A binder for this site on 7,8-dihydroneopterin aldolase from Bacillota had to meet a chemically mixed surface: helices bearing leucine, methionine and tryptophan among polar side chains, bordered by loops and a strand. Nonpolar groups favor burial, whereas polar groups need partners once water is displaced. All structures and binding outcomes described here were computed, and none was measured.

Target sequence: MDRITLTGMEFFGYHGVLPEENKLGQRFVVDLVLELDLHQAGLNDDLNATINYAEVYQEVRELVEDAHKPMKTIEALAELIVSMLWTKYSMLEHITITVHKPGAPVAGVFRDVSVTLER

Starting nanobody sequence: DVQLVESGGGLVQPGGSLRLSCAASGFPVSRNHMGWFRQAPGKEREFIGAIAAPPDTIYYADSEQGRFTISRDNSKNTLYLQMNSLRPEDTAVYYCAKYDYSARHFEDPEGIDYWGQGTLVTVSS

Predicted structure:
């Protein structure tokens, strides 16, 4: 299926279960794969037959950077973004999201923690 | 111009069954969190259950005992509540509801964007 991919969208957010995460914040990275039929947009150069990825970026940014209602888990943040996309973009047929938390305050040695949802 | 119109209420004997319908317009039920609530006379609205946006996970109130089933028909843009083994205490106005996409707890009515007008179900001999 045709797809629009937004890779490596970096944000500063306050999601987390620990008070210091909610107060100090950290970096989050979001990847999206949006599946839809792009034939009409490509064949007719038609902006109304596709999704505005600049708009998607701004919508995601608003959710990830919201300091007033932080999620406890990146799973919940990912579900929130998916729910927003389903509600606002009727052309979507399938969504894959990955939310990364590279600076997660975990006693361990690894490059990244992420969750991936397919919806 | 979001609208939710419930139907299918009426008088039914104890032990009977009813299927409530909620015809939605202005948005697709298939892409939104939807729920059923009820309000008995003199009481607050009570959560019955909800169906989430894809992948369509269904949640029922903890007090629900398997008598009610939520479903939807996307081709008719309609949400259903099948109620079986009805009891007099099920007498209430039943409301269809659309959640805001950011709702965190489906039992919390503050997460509701839009309410239907309600349909009365009376369970009595």
């Amino acid at each position: 299926m045709d797809r629009i991919t937004l890779t490596g969208m970096e944000f500063f957010g306050y999601h987390g279960v620990l008070p210091e995460e909610n107060k100090l914040g950290q970096r989050f990275v979001v990847d999206l794969v949006l599946e839809l039929d792009l034939h009409q947009a490509g064949l007719n150069d038609d902006l109304n037959a596709t999704i505005n990825y600049a708009e998607v970026y701004q919508e995601v940014r608003e959710l990830v950077e919201d300091a007033h209602k932080p999620m406890k888990t990146i799973e919940a943040l990912a579900e929130l973004i998916v729910s927003m996309l389903w509600t606002k973009y009727s052309m979507l047929e399938h969504i894959t999201i990955t939310v990364h938390k590279p600076g997660a305050p975990v006693a361990g040695v690894f490059r990244d923690v992420s969750v991936t949802l397919e919806r | 111009d979001v609208q939710l119109v419930e139907s299918g209420g009426g008088l039914v004997q104890p032990g009977g069954s009813l299927r409530l319908s909620c015809a939605a317009s202005g948005f697709p039920v298939s892409r939104n969190h939807m729920g059923w609530f009820r309000q008995a006379p003199g009481k607050e609205r009570e959560f019955i259950g909800a169906i989430a946006a894809p992948p369509d996970t269904i949640y029922y109130a903890d007090s629900e005992q398997g008598r009610f089933t939520i479903s939807r028909d996307n081709s008719k843009n309609t949400l259903y509540l099948q109620m079986n083994s009805l009891r007099p205490e099920d007498t209430a106005v039943y409301y269809c509801a659309k959640y805001d996409y950011s709702a965190r707890h489906f039992e919390d009515p503050e997460g509701i964007d839009y309410w239907g007008q309600g349909t009365l179900v009376t369970v009595s001999s």

Residues were numbered sequentially along each chain, without an antibody scheme. In the binder's CDR1, Arg31 lay against target Trp86 and Ser90 and hydrogen-bonded to the backbone of Tyr89, Ser90 and Leu92, while His33 hydrogen-bonded to target Ser83. In CDR2, Pro54 met target Trp86 and Pro55 met target Arg119. In CDR3, Tyr101 rested among target Leu63, Leu80, Ser83, Met84 and Thr87, its backbone hydrogen-bonded to Ser83, while Arg104 touched target Met71 and hydrogen-bonded to the Pro70 backbone.

With R31M and P54I, the predicted association with the target deteriorated relative to the start. The mutant could not be placed reliably, so its contacts were unknown. Methionine cannot reproduce arginine's hydrogen bonds to the target's loop backbone, but replacing the rigid proline beside target Trp86 may also have mattered.

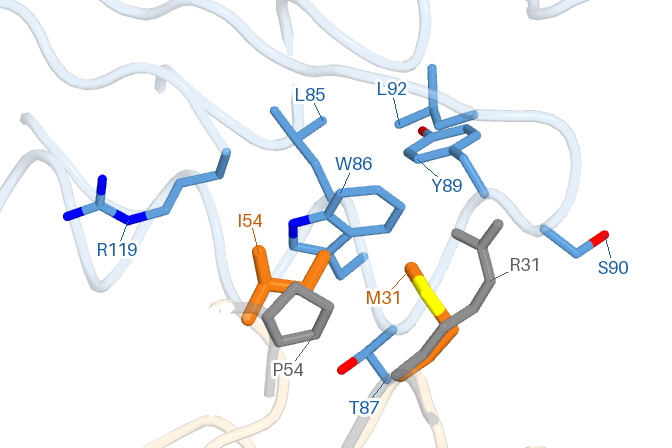
R31M and P54I laid onto the earlier pose near target Trp86, Ser90 and Leu92, with old side chains gray, new ones orange and target residues blue. The close-ups each come from a single predicted structure, whose polar contacts are dashed; the text follows the consensus of the predictions, so the two can differ.

The P54Y, Y101L mutant was predicted to be a worse binder than the start, still the best design so far. No dependable pose emerged. Tyrosine may have crowded target Trp86, or leucine may have covered the helical patch around target Leu80 and Met84 less well than a ring.

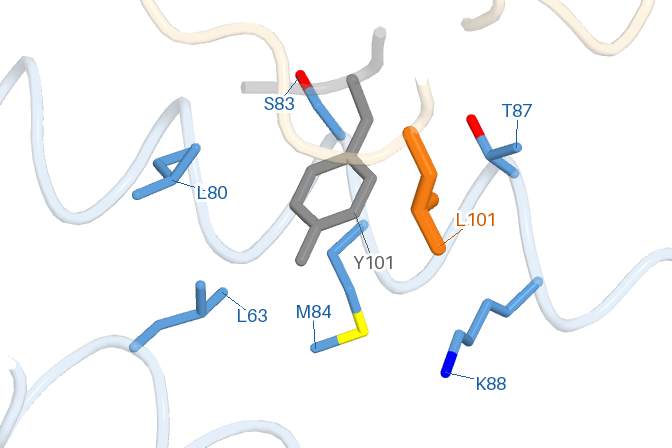
Y101L near target Leu63, Leu80, Ser83 and Met84.

Y101Q alone rendered the modelled binder less sticky toward the target than the start, and its placement became uncertain. A flexible, polar amide was presumably a poor substitute for an aromatic ring against target Leu63, Leu80 and Met84.

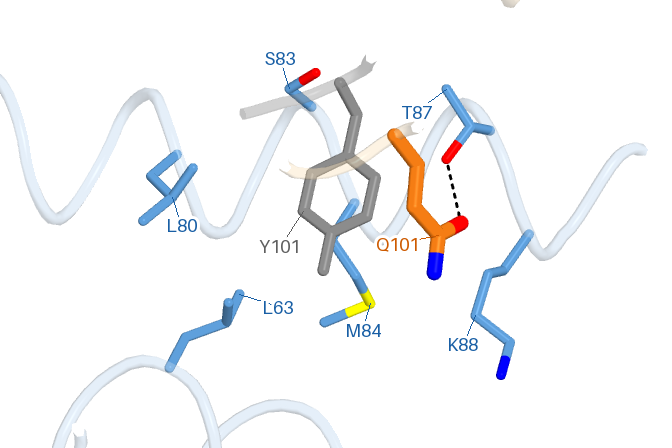
Y101Q near target Leu63, Leu80, Met84 and Thr87.

Computationally, the binder carrying P55H and Y101V bound unfavorably compared with the start and had no well-defined pose. Valine, although nonpolar, was probably too short to span the tyrosine's patch. Any effect of histidine beside target Arg119 could not be separated out.

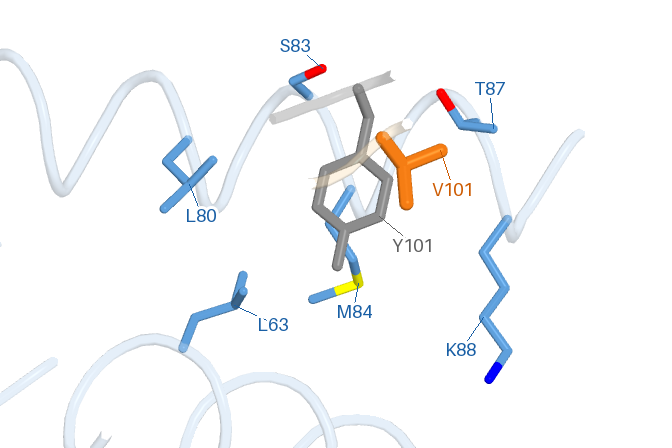
Y101V near target Leu63, Leu80 and Met84.

The R31K, H33I mutant's affinity was estimated to be lower than that of the start, and its contacts were unresolved. Lysine kept the charge but lacked arginine's spread of hydrogen-bond donors, while the isoleucine side chain could not bond to target Ser83. Either loss could have been responsible.

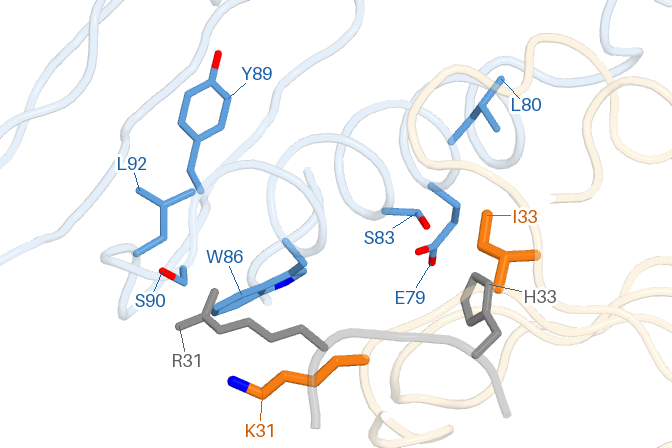
R31K and H33I near target Ser83, Trp86, Tyr89 and Ser90.

Judged against the start, the Y101F mutant's predicted hold was neither firmer nor looser. Phe101 kept the packing with target Leu63, Leu80, Ser83 and Met84, but lost the Thr87 contact and the backbone hydrogen bond to Ser83. The ring therefore appeared to matter more than the hydroxyl. The starting design was retained.

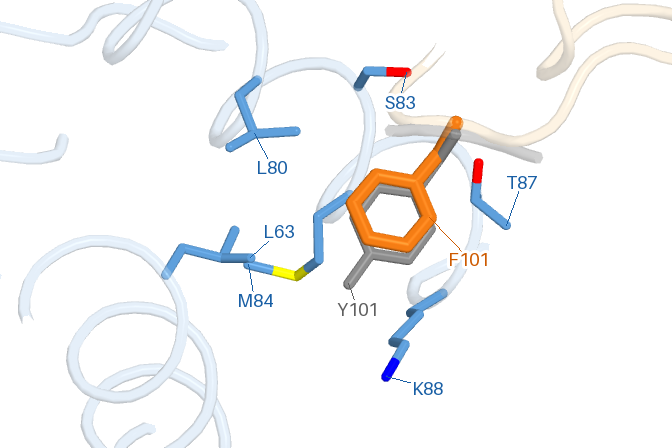
Y101F near target Leu63, Leu80, Met84 and Thr87.

With A53I, the modelled association improved. Binder Ala53 had made no consistent contact, whereas Ile53 reached target Trp86, plausibly burying more of its indole ring. Elsewhere, the backbone of binder Arg31 gained a hydrogen bond to target Thr87, and binder Pro54 gained contact with target Val82 and Arg119, although binder Tyr101 lost its backbone bond to Ser83. This mutant became the best design so far.

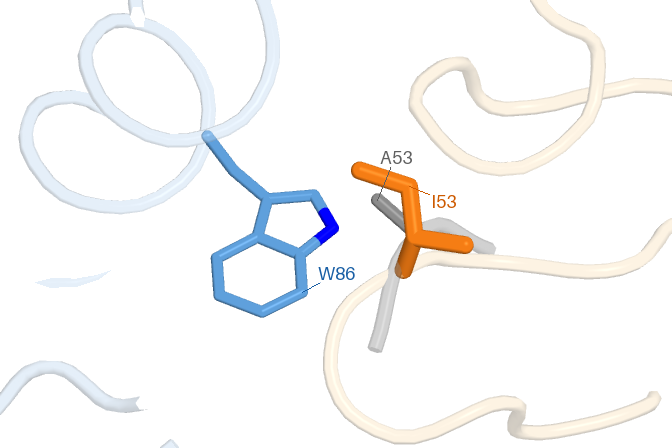
A53I beside target Trp86.

The I53A, P55G mutant was predicted to be about as good a binder as the best design so far. The restored Ala53 only grazed target Ser83 and Trp86, and Gly55 gave up proline's marginal contact with target Arg119. The contacts did not explain why removing the isoleucine cost so little here. Neither mutation was kept.

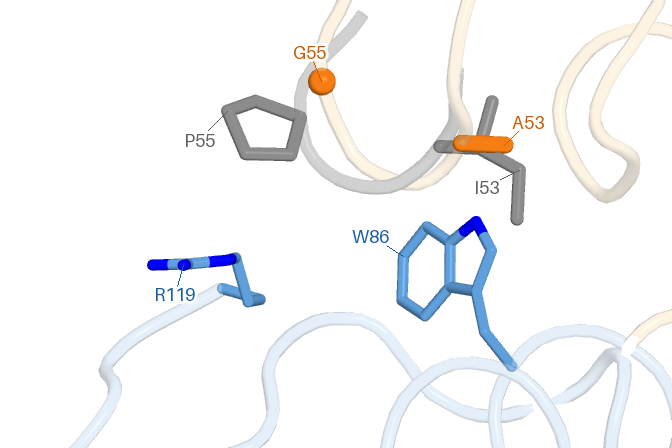
I53A and P55G near target Trp86 and Arg119.

Y101F, now made in the A53I design, left the modelled binder no more or less sticky. The ring exchanged target Thr87 for Leu63 while staying against Leu80, Ser83 and Met84, again suggesting a dispensable hydroxyl. The A53I design remained the best so far.

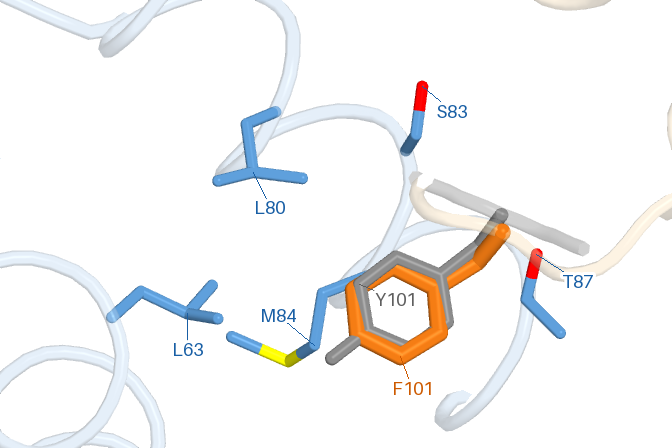
Y101F near target Leu63, Ser83 and Thr87.

Computationally, the binder carrying P55L and Y101F bound favorably compared with the best design so far. Leu55 settled against target Arg119, which proline had only brushed, Phe101 again traded target Thr87 for Leu63, and binder Ile53 gained contact with target Ser83. Because Y101F alone had been neutral, the gain pointed to Leu55, alone or together with Phe101, perhaps through packing along the aliphatic part of the arginine. Both mutations were carried forward.

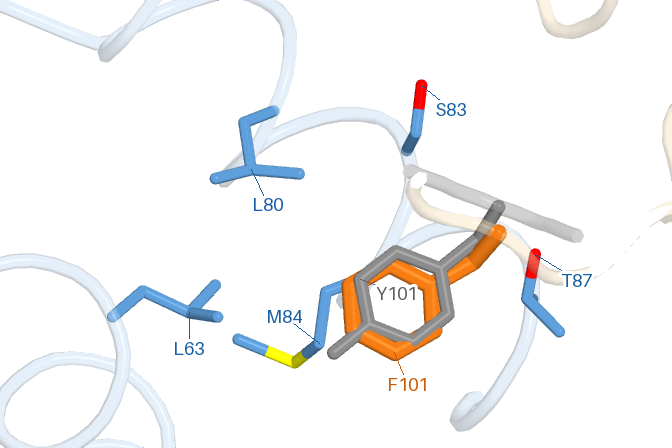
Y101F near target Leu63, Leu80, Ser83 and Met84.

The S30N mutant's affinity was estimated to be close to that of the best design so far. Serine and asparagine alike only skimmed target Trp86, so this CDR1 position appeared peripheral. The mutation was not retained.

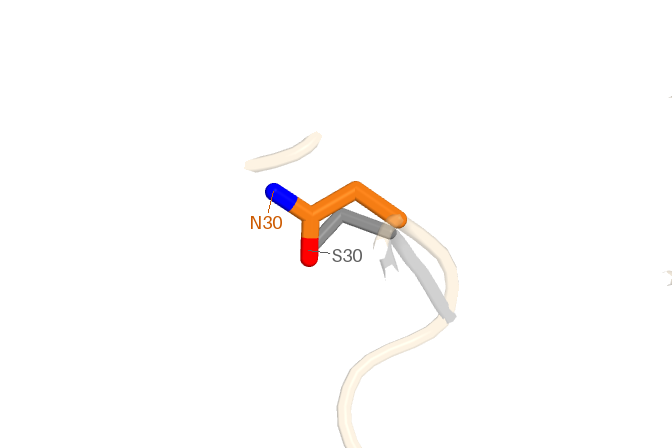
S30N, with no target residue close enough to be drawn.

Judged against the best design so far, the R31V, S102V mutant's predicted hold was far looser, and no reliable pose was found. Binder Ser102 had scarcely touched target Leu80, whereas binder Arg31 had engaged Trp86, Thr87 and the adjoining loop backbone. Losing the arginine was thus the likelier cause, although valine might also have disturbed CDR3.

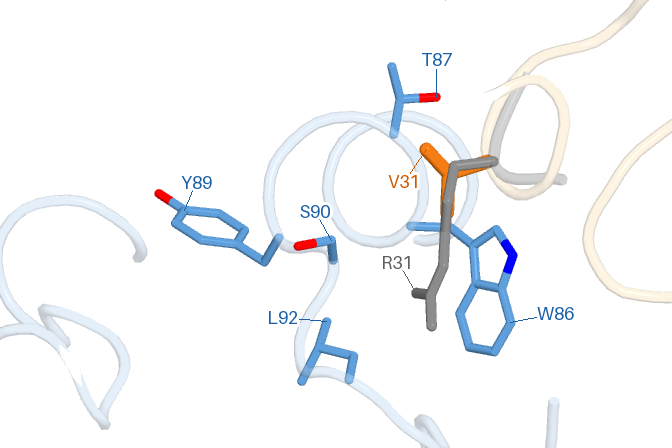
R31V laid onto the earlier pose near target Trp86, Tyr89, Ser90 and Leu92.

With R31V and P54E, the predicted association deteriorated sharply, and the binder's position was again uncertain. Besides removing arginine's hydrogen-bond donors, the pair put a carboxylate where proline had fitted against target Val82, Trp86 and Arg119. Burying that charge could be costly even near Arg119. R31V had now accompanied two large losses, but had not been tested alone.

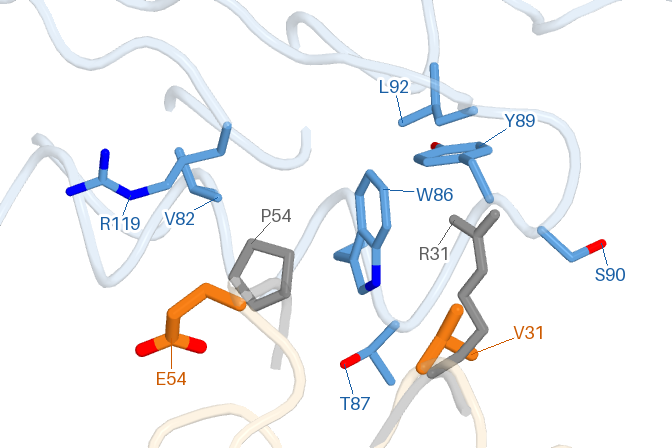
R31V and P54E laid onto the earlier pose near target Val82, Trp86, Ser90 and Arg119.

The A103P, R104F mutant was predicted to be a better binder than the best design so far. Ala103 had lacked a stable contact, but Pro103 lay against target Glu79, Leu80 and Ser83. Phe104 kept arginine's contact with target Met71 and extended to Ala76, Glu79 and Leu80. Target Ser83 regained hydrogen bonds with binder His33 and the backbone of residue 101, while losing its packing with Ile53 and Phe101. Broader coverage of the helix and a stiffer CDR3 may both have helped, and the two mutations were kept together.

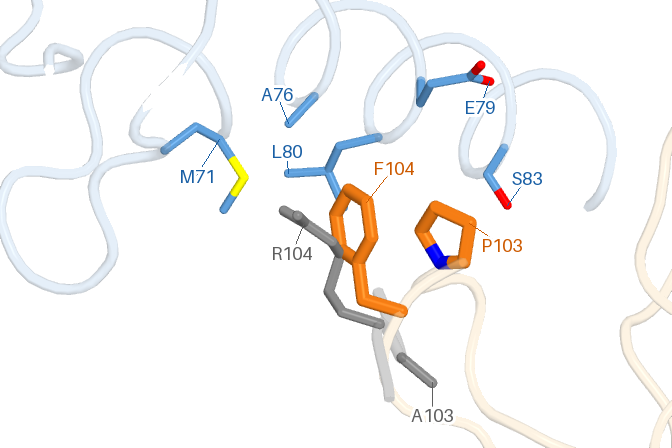
A103P and R104F near target Met71, Ala76, Glu79, Leu80 and Ser83.

I53L with P103Y rendered the modelled binder much less sticky than the best design so far, with no trustworthy pose. Tyrosine may have been too bulky for proline's place against target Glu79, Leu80 and Ser83, and leucine's different branching may have fitted target Trp86 poorly. Neither effect was isolated.

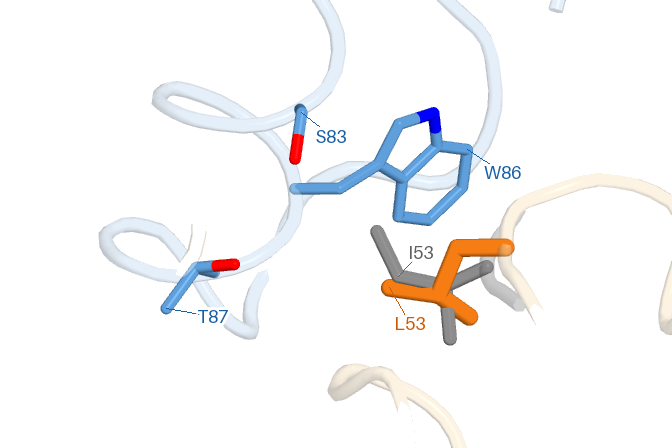
I53L near target Ser83, Trp86 and Thr87.

The best design overall carried A53I, P55L, Y101F, A103P and R104F. It was predicted to bind far better than the start, with a confidently modelled interface.

Final sequence: DVQLVESGGGLVQPGGSLRLSCAASGFPVSRNHMGWFRQAPGKEREFIGAIAIPLDTIYYADSEQGRFTISRDNSKNTLYLQMNSLRPEDTAVYYCAKYDFSPFHFEDPEGIDYWGQGTLVTVSS

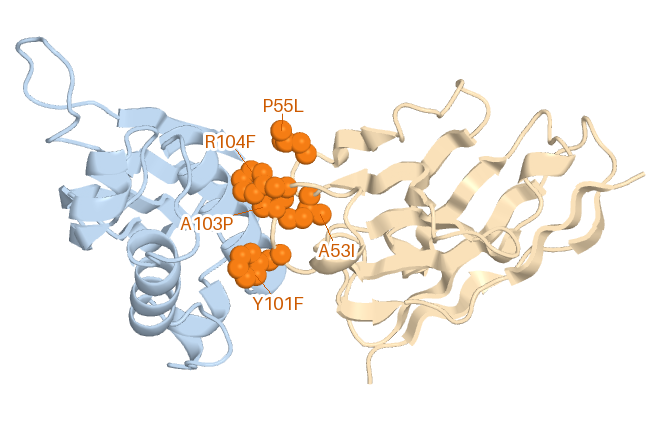
The whole final complex, with the target pale blue, the binder pale orange and side chains that differ from the start as orange spheres.

The predictions favored nonpolar coverage of the target's helical face, supported by well-placed hydrogen bonds. In CDR3, this meant an aromatic residue at 101 against target Leu63, Leu80 and Met84, and Pro103 with Phe104 around target Glu79 and Leu80. In CDR2, it meant Ile53 and Pro54 at target Trp86 and Leu55 at target Arg119, although alanine at 53 was tolerated alongside Gly55. CDR1 supplied polar partners, Arg31 for the target's loop backbone and His33 for target Ser83. The predictions disfavored every mutant that removed the ring at 101, replaced Arg31, His33 or Pro54, or combined Leu53 with Tyr103, although only Y101Q among these was tested as a single mutation.